The target is methylated-DNA--protein-cysteine methyltransferase from Lactobacillaceae.

Target sequence: MLQKQLTTPLGPVTVMSDGLSLMGLWFTDQKYYGSTLPKLTVISDRPIFTRVQMWLDAYFAGDQPAIDFPVRPQGTPFRQAVWQQLREIPYGTVLTYGQLATQLSEQLGHFVGGQAIGGAVGHNPISLVIPCHRVVASDGALTGYAGGLDRKRALLQLEGSLAAGYEQVPLD

Starting minibinder: MSERERRLRRLLRDIGGFLRMLAEDLESGDYDDEDLAGWYIDFEQVWSRYDREERRAYERWLKRQPEGRRWLEALRYLLEFARQ

In silico complex, binder last:
Amino acid sequence: MLQKQLTTPLGPVTVMSDGLSLMGLWFTDQKYYGSTLPKLTVISDRPIFTRVQMWLDAYFAGDQPAIDFPVRPQGTPFRQAVWQQLREIPYGTVLTYGQLATQLSEQLGHFVGGQAIGGAVGHNPISLVIPCHRVVASDGALTGYAGGLDRKRALLQLEGSLAAGYEQVPLD
Amino acid sequence: MSERERRLRRLLRDIGGFLRMLAEDLESGDYDDEDLAGWYIDFEQVWSRYDREERRAYERWLKRQPEGRRWLEALRYLLEFARQ
């Protein structure tokens, strides 16, 4: 397993890969940091990390870059199902935890509650690329984000999807 | 079928998959008290519809199922957390 620290306007991130696929992306101070990061990893400069840095630069510049590298999060079957649905949320849009719970209940054929969805969303091991910041409460409240609510607001502001009344005061 | 049997079938349908999911997440070890609290809130939305006798009947039914002890252990762990 390989790792490298990359830069973003919202702080440094640790990226993990098997050399081919993006498998982890964590803000260095986030909740659940390195949840799937093995103890024995090699710091390496591989093409996948260059592609991820280029994607990050374009994303924070306000572009909508395509994800043209394989994305392979590790997690339980339920969490995998939730993260796959997150990847389908378009840039500039949001879903509610309730909407996701309904979608997952239909897909899995059993009861899925909003709290279980919220937990799976928070355990996302690949921040930004799996867009868990695009999930909000039914009234538009942000409620939680593994990277912190300030980052979530900034991301939704960047994407033009932040609900009225939740905008941050600009940092000078 | 009796009203009791109908209610037990509804209970099986409503939470059987939830308990499998819970058992898998607990076995992963990748969870905290916030996760447990949230899982309990979701579970309570369904479980509270059933009385003590119905809950005990479901627990007895689980003991007889191939995966039932695993799911029952997960359920008991969650309920014990909620009692703290």

All structures and outcomes here are predictions, with no measured affinities behind them.

With the starting design as the template, how does D32→M + I41→T fare?

It ranks worse. In the binder's loop, D32 forms a salt bridge with target K31 and a hydrogen bond with target Y32; methionine makes neither, though it still rests against Y32. On helix 2, threonine keeps isoleucine's contact with target Q115. The lost polar bonds may matter, but the two mutations are not separated here.

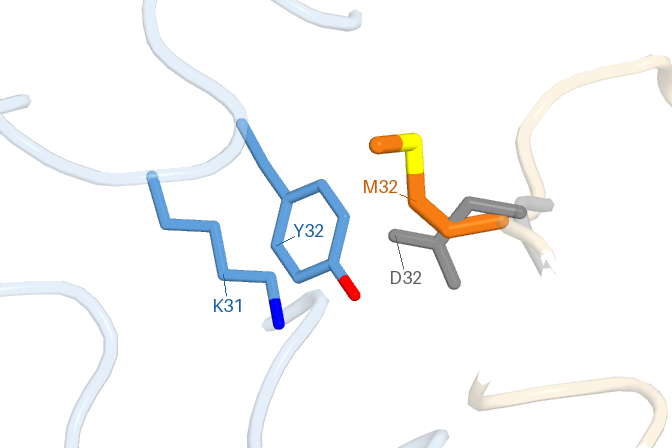
D32→M beside target K31 and Y32, with the old side chain gray, the new one orange and target residues blue. Each close-up shows one of several predicted models, with close polar atoms joined by dashes; the description keeps to bonds found in a majority of the models.

What does G17→M + D42→F do?

The variant comes out far behind in the prediction. G17, on binder helix 1, only grazes target H110. D42, on helix 2, lies against target F111, G113 and Q115 and hydrogen-bonds to the backbone of Q115 and A116. Phenylalanine cannot accept those bonds, a plausible cost, although the variant cannot be placed reliably on the target.

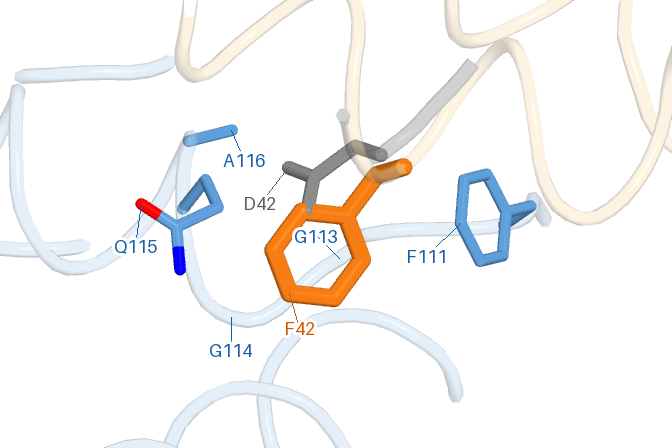
D42→F laid onto the template's pose, with target F111, G113, G114, Q115 and A116.

How does D42→A compare with the template?

It ranks far worse, and no dependable binding arrangement emerges. Alanine removes the carboxylate without adding bulk, which suggests that aspartate's bonds to the target backbone matter in their own right.

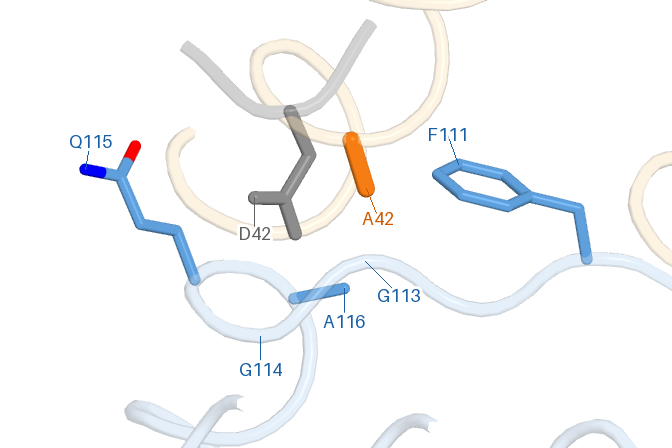
D42→A with target F111, G113, G114, Q115 and A116.

What follows from E24→K + G38→A?

This pair underperforms in silico. On binder helix 1, lysine only brushes target P77, where glutamate sat snugly, while alanine on helix 2 makes fuller contact with target Q115. The binder shifts: its D30 loses both bonds to target R79, and its D32 loses the hydrogen bond to target Y32. New bonds, including a salt bridge from binder D35 to R79, apparently do not compensate.

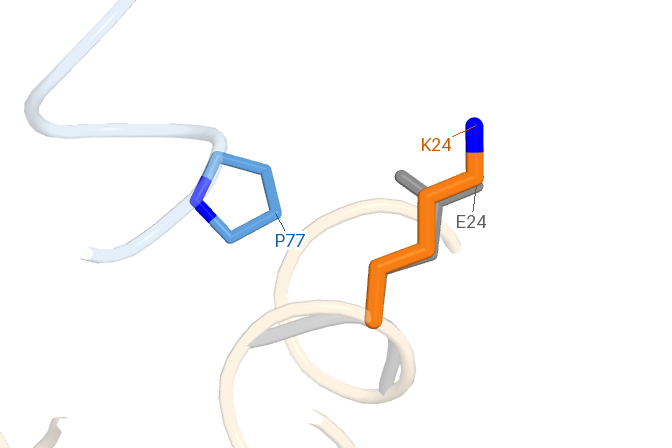
E24→K near target P77, with the old binder laid onto the new pose.

Where does R20→E + I41→Q rank?

It falls far behind the template in the prediction. Binder position 20, on helix 1, has no lasting target contact with either residue, and glutamine at 41 still meets target Q115. Elsewhere, binder D32 and D35 lose their hydrogen bonds to target Y32 and H123, respectively. The damage may be indirect, and cannot be assigned to either mutation.

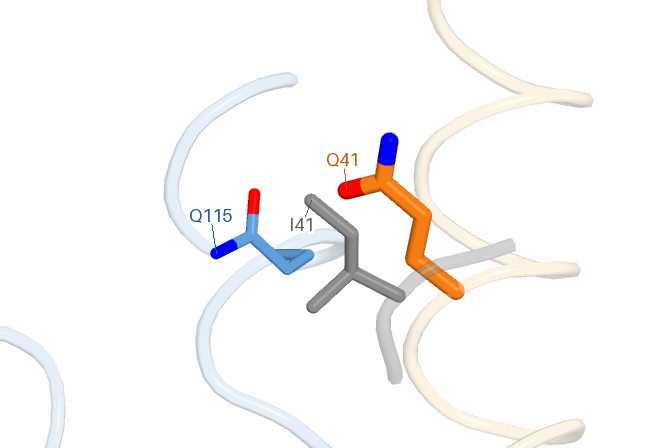
I41→Q beside target Q115.

What happens with D42→Q?

The variant underperforms by a large margin in silico, and its placement is uncertain. Glutamine can hydrogen-bond, but it is neutral and longer than aspartate, so polarity alone seems insufficient for the target backbone at Q115 and A116.

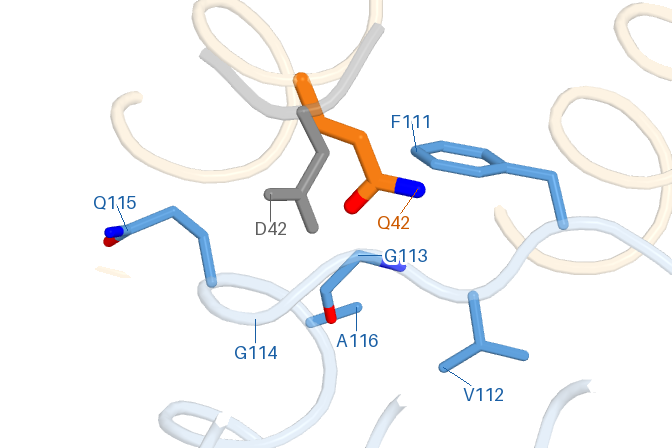
D42→Q laid onto the template's pose, with target F111 through A116.

How does D32→M fare by itself?

It ranks far worse, with no trustworthy model of the complex. Methionine cannot reproduce aspartate's polar bonds to target K31 and Y32, which may leave the binder's loop poorly anchored. The contacts do not explain why the penalty is smaller alongside I41→T.

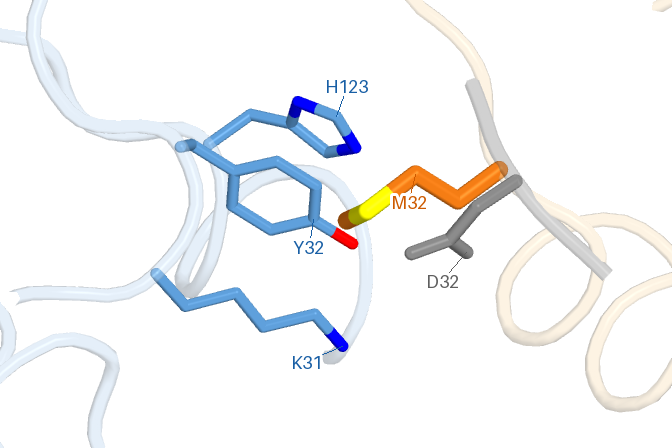
D32→M laid onto the template's pose, with target K31, Y32 and H123.

What is the effect of F18→I + E24→F?

The pair comes out behind in the prediction. On binder helix 1, isoleucine hardly reaches target F111, against which the F18 ring had rested, while phenylalanine at 24 maintains contact with target P77. Binder D25 loses its hydrogen bond to target T76, though D14 gains one to the target's F111 backbone. Reduced aromatic packing and the lost acid at 24 could both contribute.

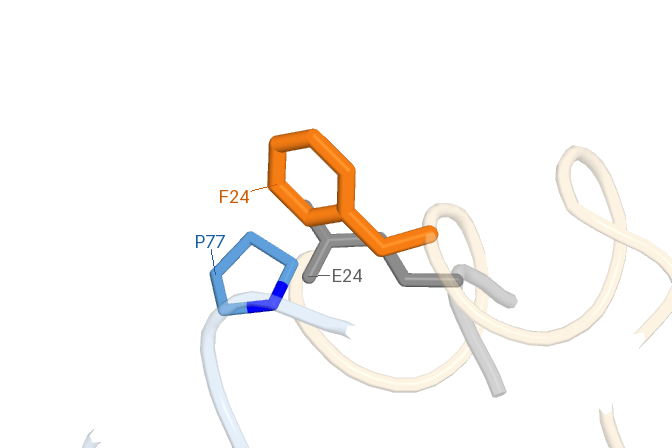
E24→F beside target P77.

How does the template respond to D42→E?

The result ranks far worse, and the prediction settles on no reliable pose. Glutamate preserves the charge but adds one methylene group. The target backbone at Q115 and A116 therefore seems to need a carboxylate at just the reach that aspartate provides.

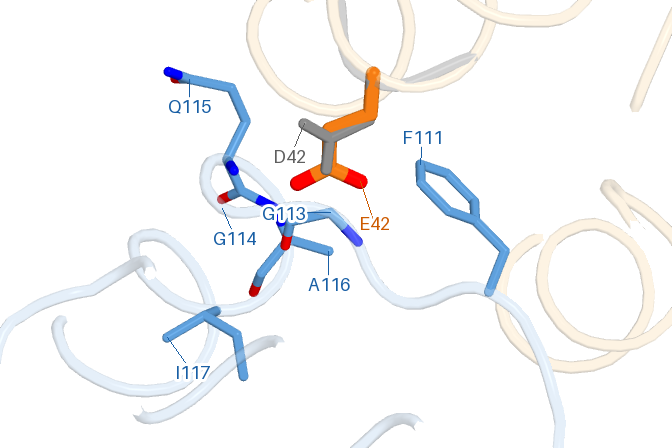
D42→E laid onto the template's pose, with target F111 and G113 through I117.

What does E24→H bring?

It underperforms heavily in silico. Histidine still lies against target P77, and binder D42 even adds a hydrogen bond to the backbone of target G114, so the contacts do not account for the drop. A preference for negative charge at binder position 24 is one possible reading.

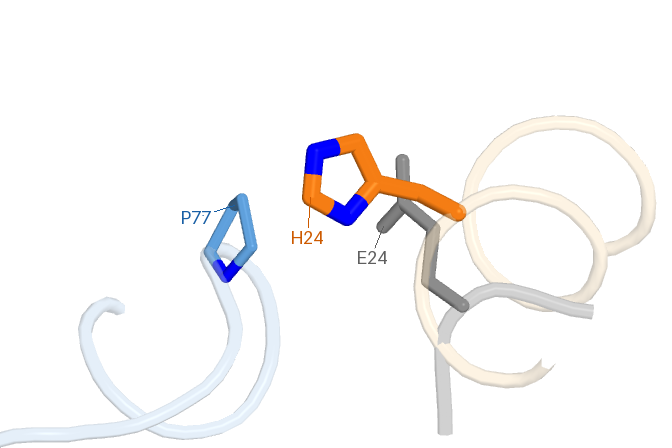
E24→H beside target P77.

Where does F18→G + E24→L land?

It comes out far behind in the prediction. Glycine removes the ring that met target F111 and may loosen binder helix 1, while leucine keeps the contact with target P77 but gives up the charge. The binder moves, bringing its D25 against target F78 while breaking the bonds from D30 to target R79 and the hydrogen bond from D32 to target Y32. Either mutation could drive the loss.

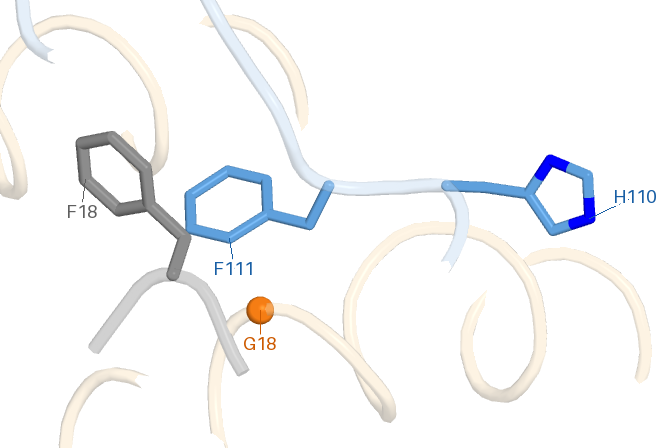
F18→G near target H110 and F111.

How does D32→W compare?

It ranks about level with the template. Tryptophan gives up the polar bonds to target K31 and Y32 but lies against both Y32 and H123. Binder E34 gains a hydrogen bond to target Y32, and binder D25 trades its bond to target T76 for a salt bridge with R79. The broad ring may repay the lost bonds in a way that methionine cannot. The template stays unchanged.

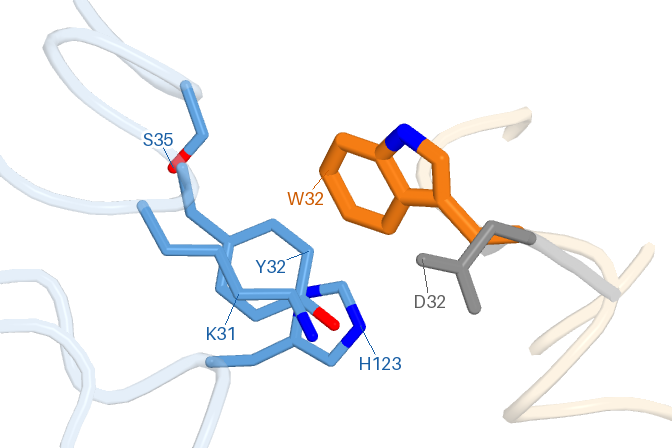
D32→W with target K31, Y32, S35 and H123.

What comes of D42→V?

The variant ranks far worse and has no convincing position on the target. Valine is close to aspartate in size, but it is branched, nonpolar and unable to accept hydrogen bonds. Together, the substitutions at binder position 42 point to a need for both short reach and a carboxylate.

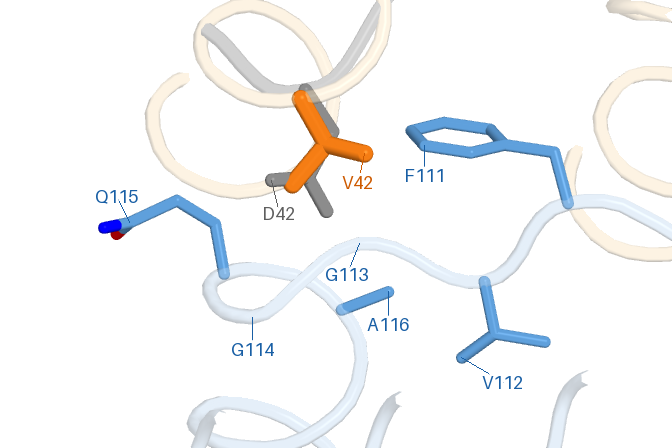
D42→V laid onto the template's pose, with target F111 through A116.

How does E24→D + D25→E fare?

It comes out far ahead in the prediction and becomes the template. On binder helix 1, the shorter D24 retains both the negative charge and the contact with target P77. The longer E25 keeps the hydrogen bond to target T76, now also nestles against that residue, and adds a salt bridge with target R79. Extra reach at 25 is a plausible explanation, though neither mutation is tested alone.

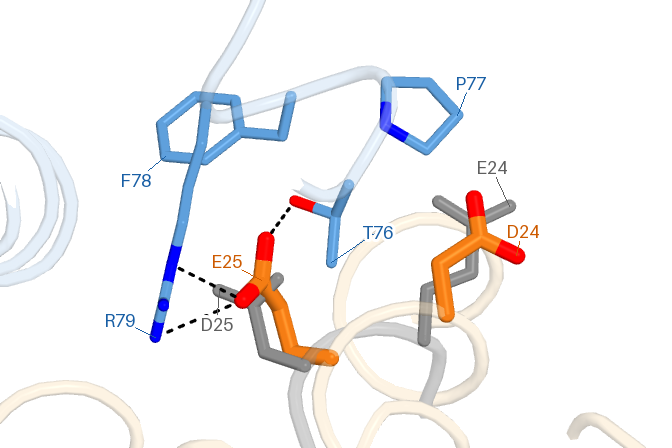
E24→D + D25→E with target T76, P77, F78 and R79.

What does R13→L + E25→S do to this template?

The variant ranks far worse. Binder R13, on helix 1, only skims target G109 and H110, and leucine likewise skims H110. Serine at 25 loses the hydrogen bond and close fit with target T76, along with the salt bridge to R79. That supports the value of a long acid here, although R13→L may share the blame.

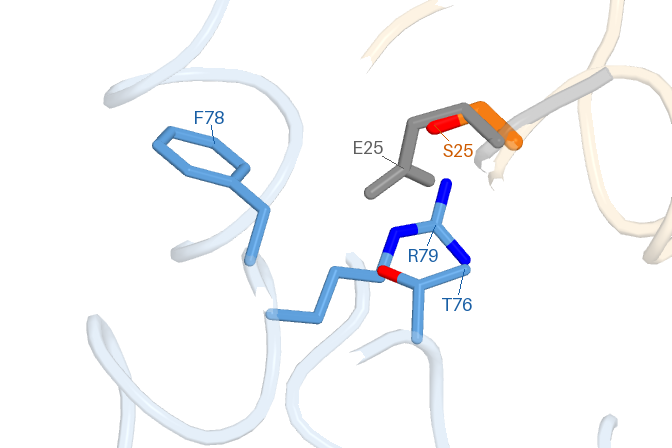
E25→S with target T76, F78 and R79.

What happens with Y50→F?

It outperforms the template in silico and is carried forward. The mutation removes a hydroxyl from a binder loop residue that has no persistent target contact before or after. Contacts with target F111 rearrange: binder D14 and Q45 now lie against it, D14 hydrogen-bonds to its backbone, and D42 ceases to rest on it. The benefit is presumably indirect, perhaps through how the binder's helices settle together.

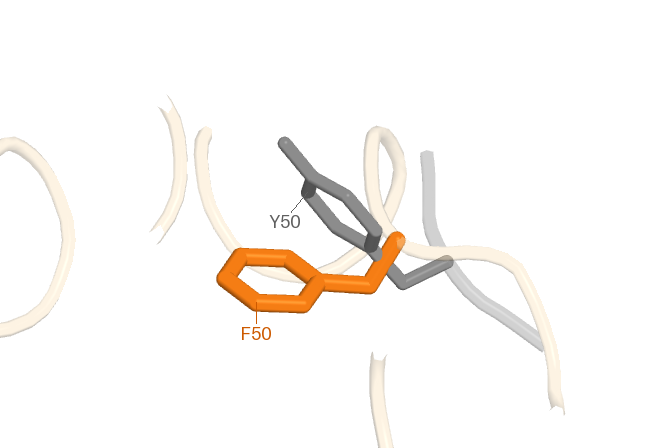
Y50→F, with no target residue close enough to be drawn.

Where does M21→D + R49→G rank?

It ranks worse than the template. On binder helix 1, aspartate still touches target F78 and adds a hydrogen bond to H110. Glycine on helix 2 removes a glancing contact with target F111, which also loses binder Q45 while gaining binder F18. A charge beside the F78 ring or a helix weakened by glycine could explain the decline.

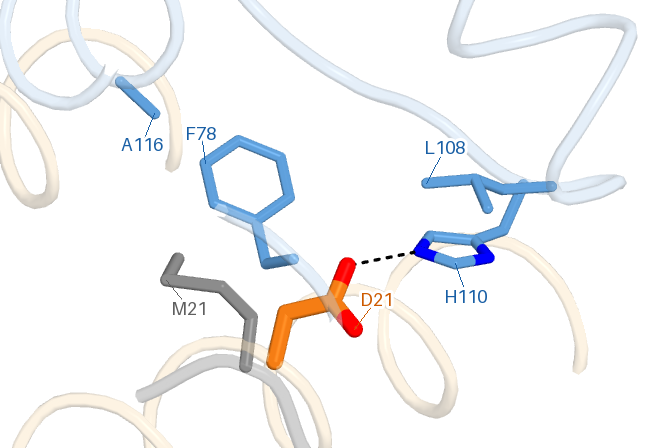
M21→D with target F78, L108, H110 and A116.

The best design overall carries E24→D + D25→E + Y50→F and ranks far better than the start, with a confidently predicted interface.

Final sequence: MSERERRLRRLLRDIGGFLRMLADELESGDYDDEDLAGWYIDFEQVWSRFDREERRAYERWLKRQPEGRRWLEALRYLLEFARQ

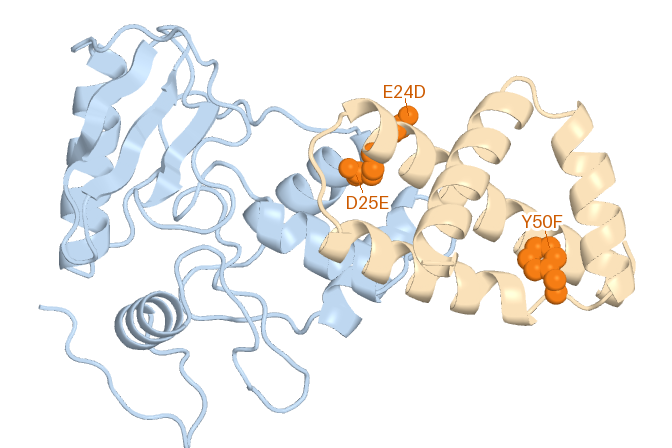
The final complex, with the target pale blue, the binder pale orange and side chains that differ from the start as orange spheres.

Against this target, the predictions most clearly favor aspartate at binder position 42, bonded to the target backbone at Q115 and A116; every replacement tried, even glutamate, ranks far worse. On helix 1, they favor a short acid at 24 beside target P77, paired with a longer one at 25 that reaches target T76 and R79. Binder position 32 accommodates aspartate or tryptophan against target Y32, and phenylalanine is preferred to tyrosine at 50, outside the contact surface.

The modelled interface also draws on the binder acids D30, E34 and D35, which meet target R79, K31 and H123, respectively. The nonpolar binder residues M21, W39 and I41 cover target F78, A116 and Q115, while binder D14, Q45 and V46 gather around target F111. The predictions argue against methionine at 32 and histidine at 24. Less certainly, since these come only from paired mutations, they also disfavor other nonacidic residues at 24, serine at 25, a smaller side chain at 18 and aspartate at 21.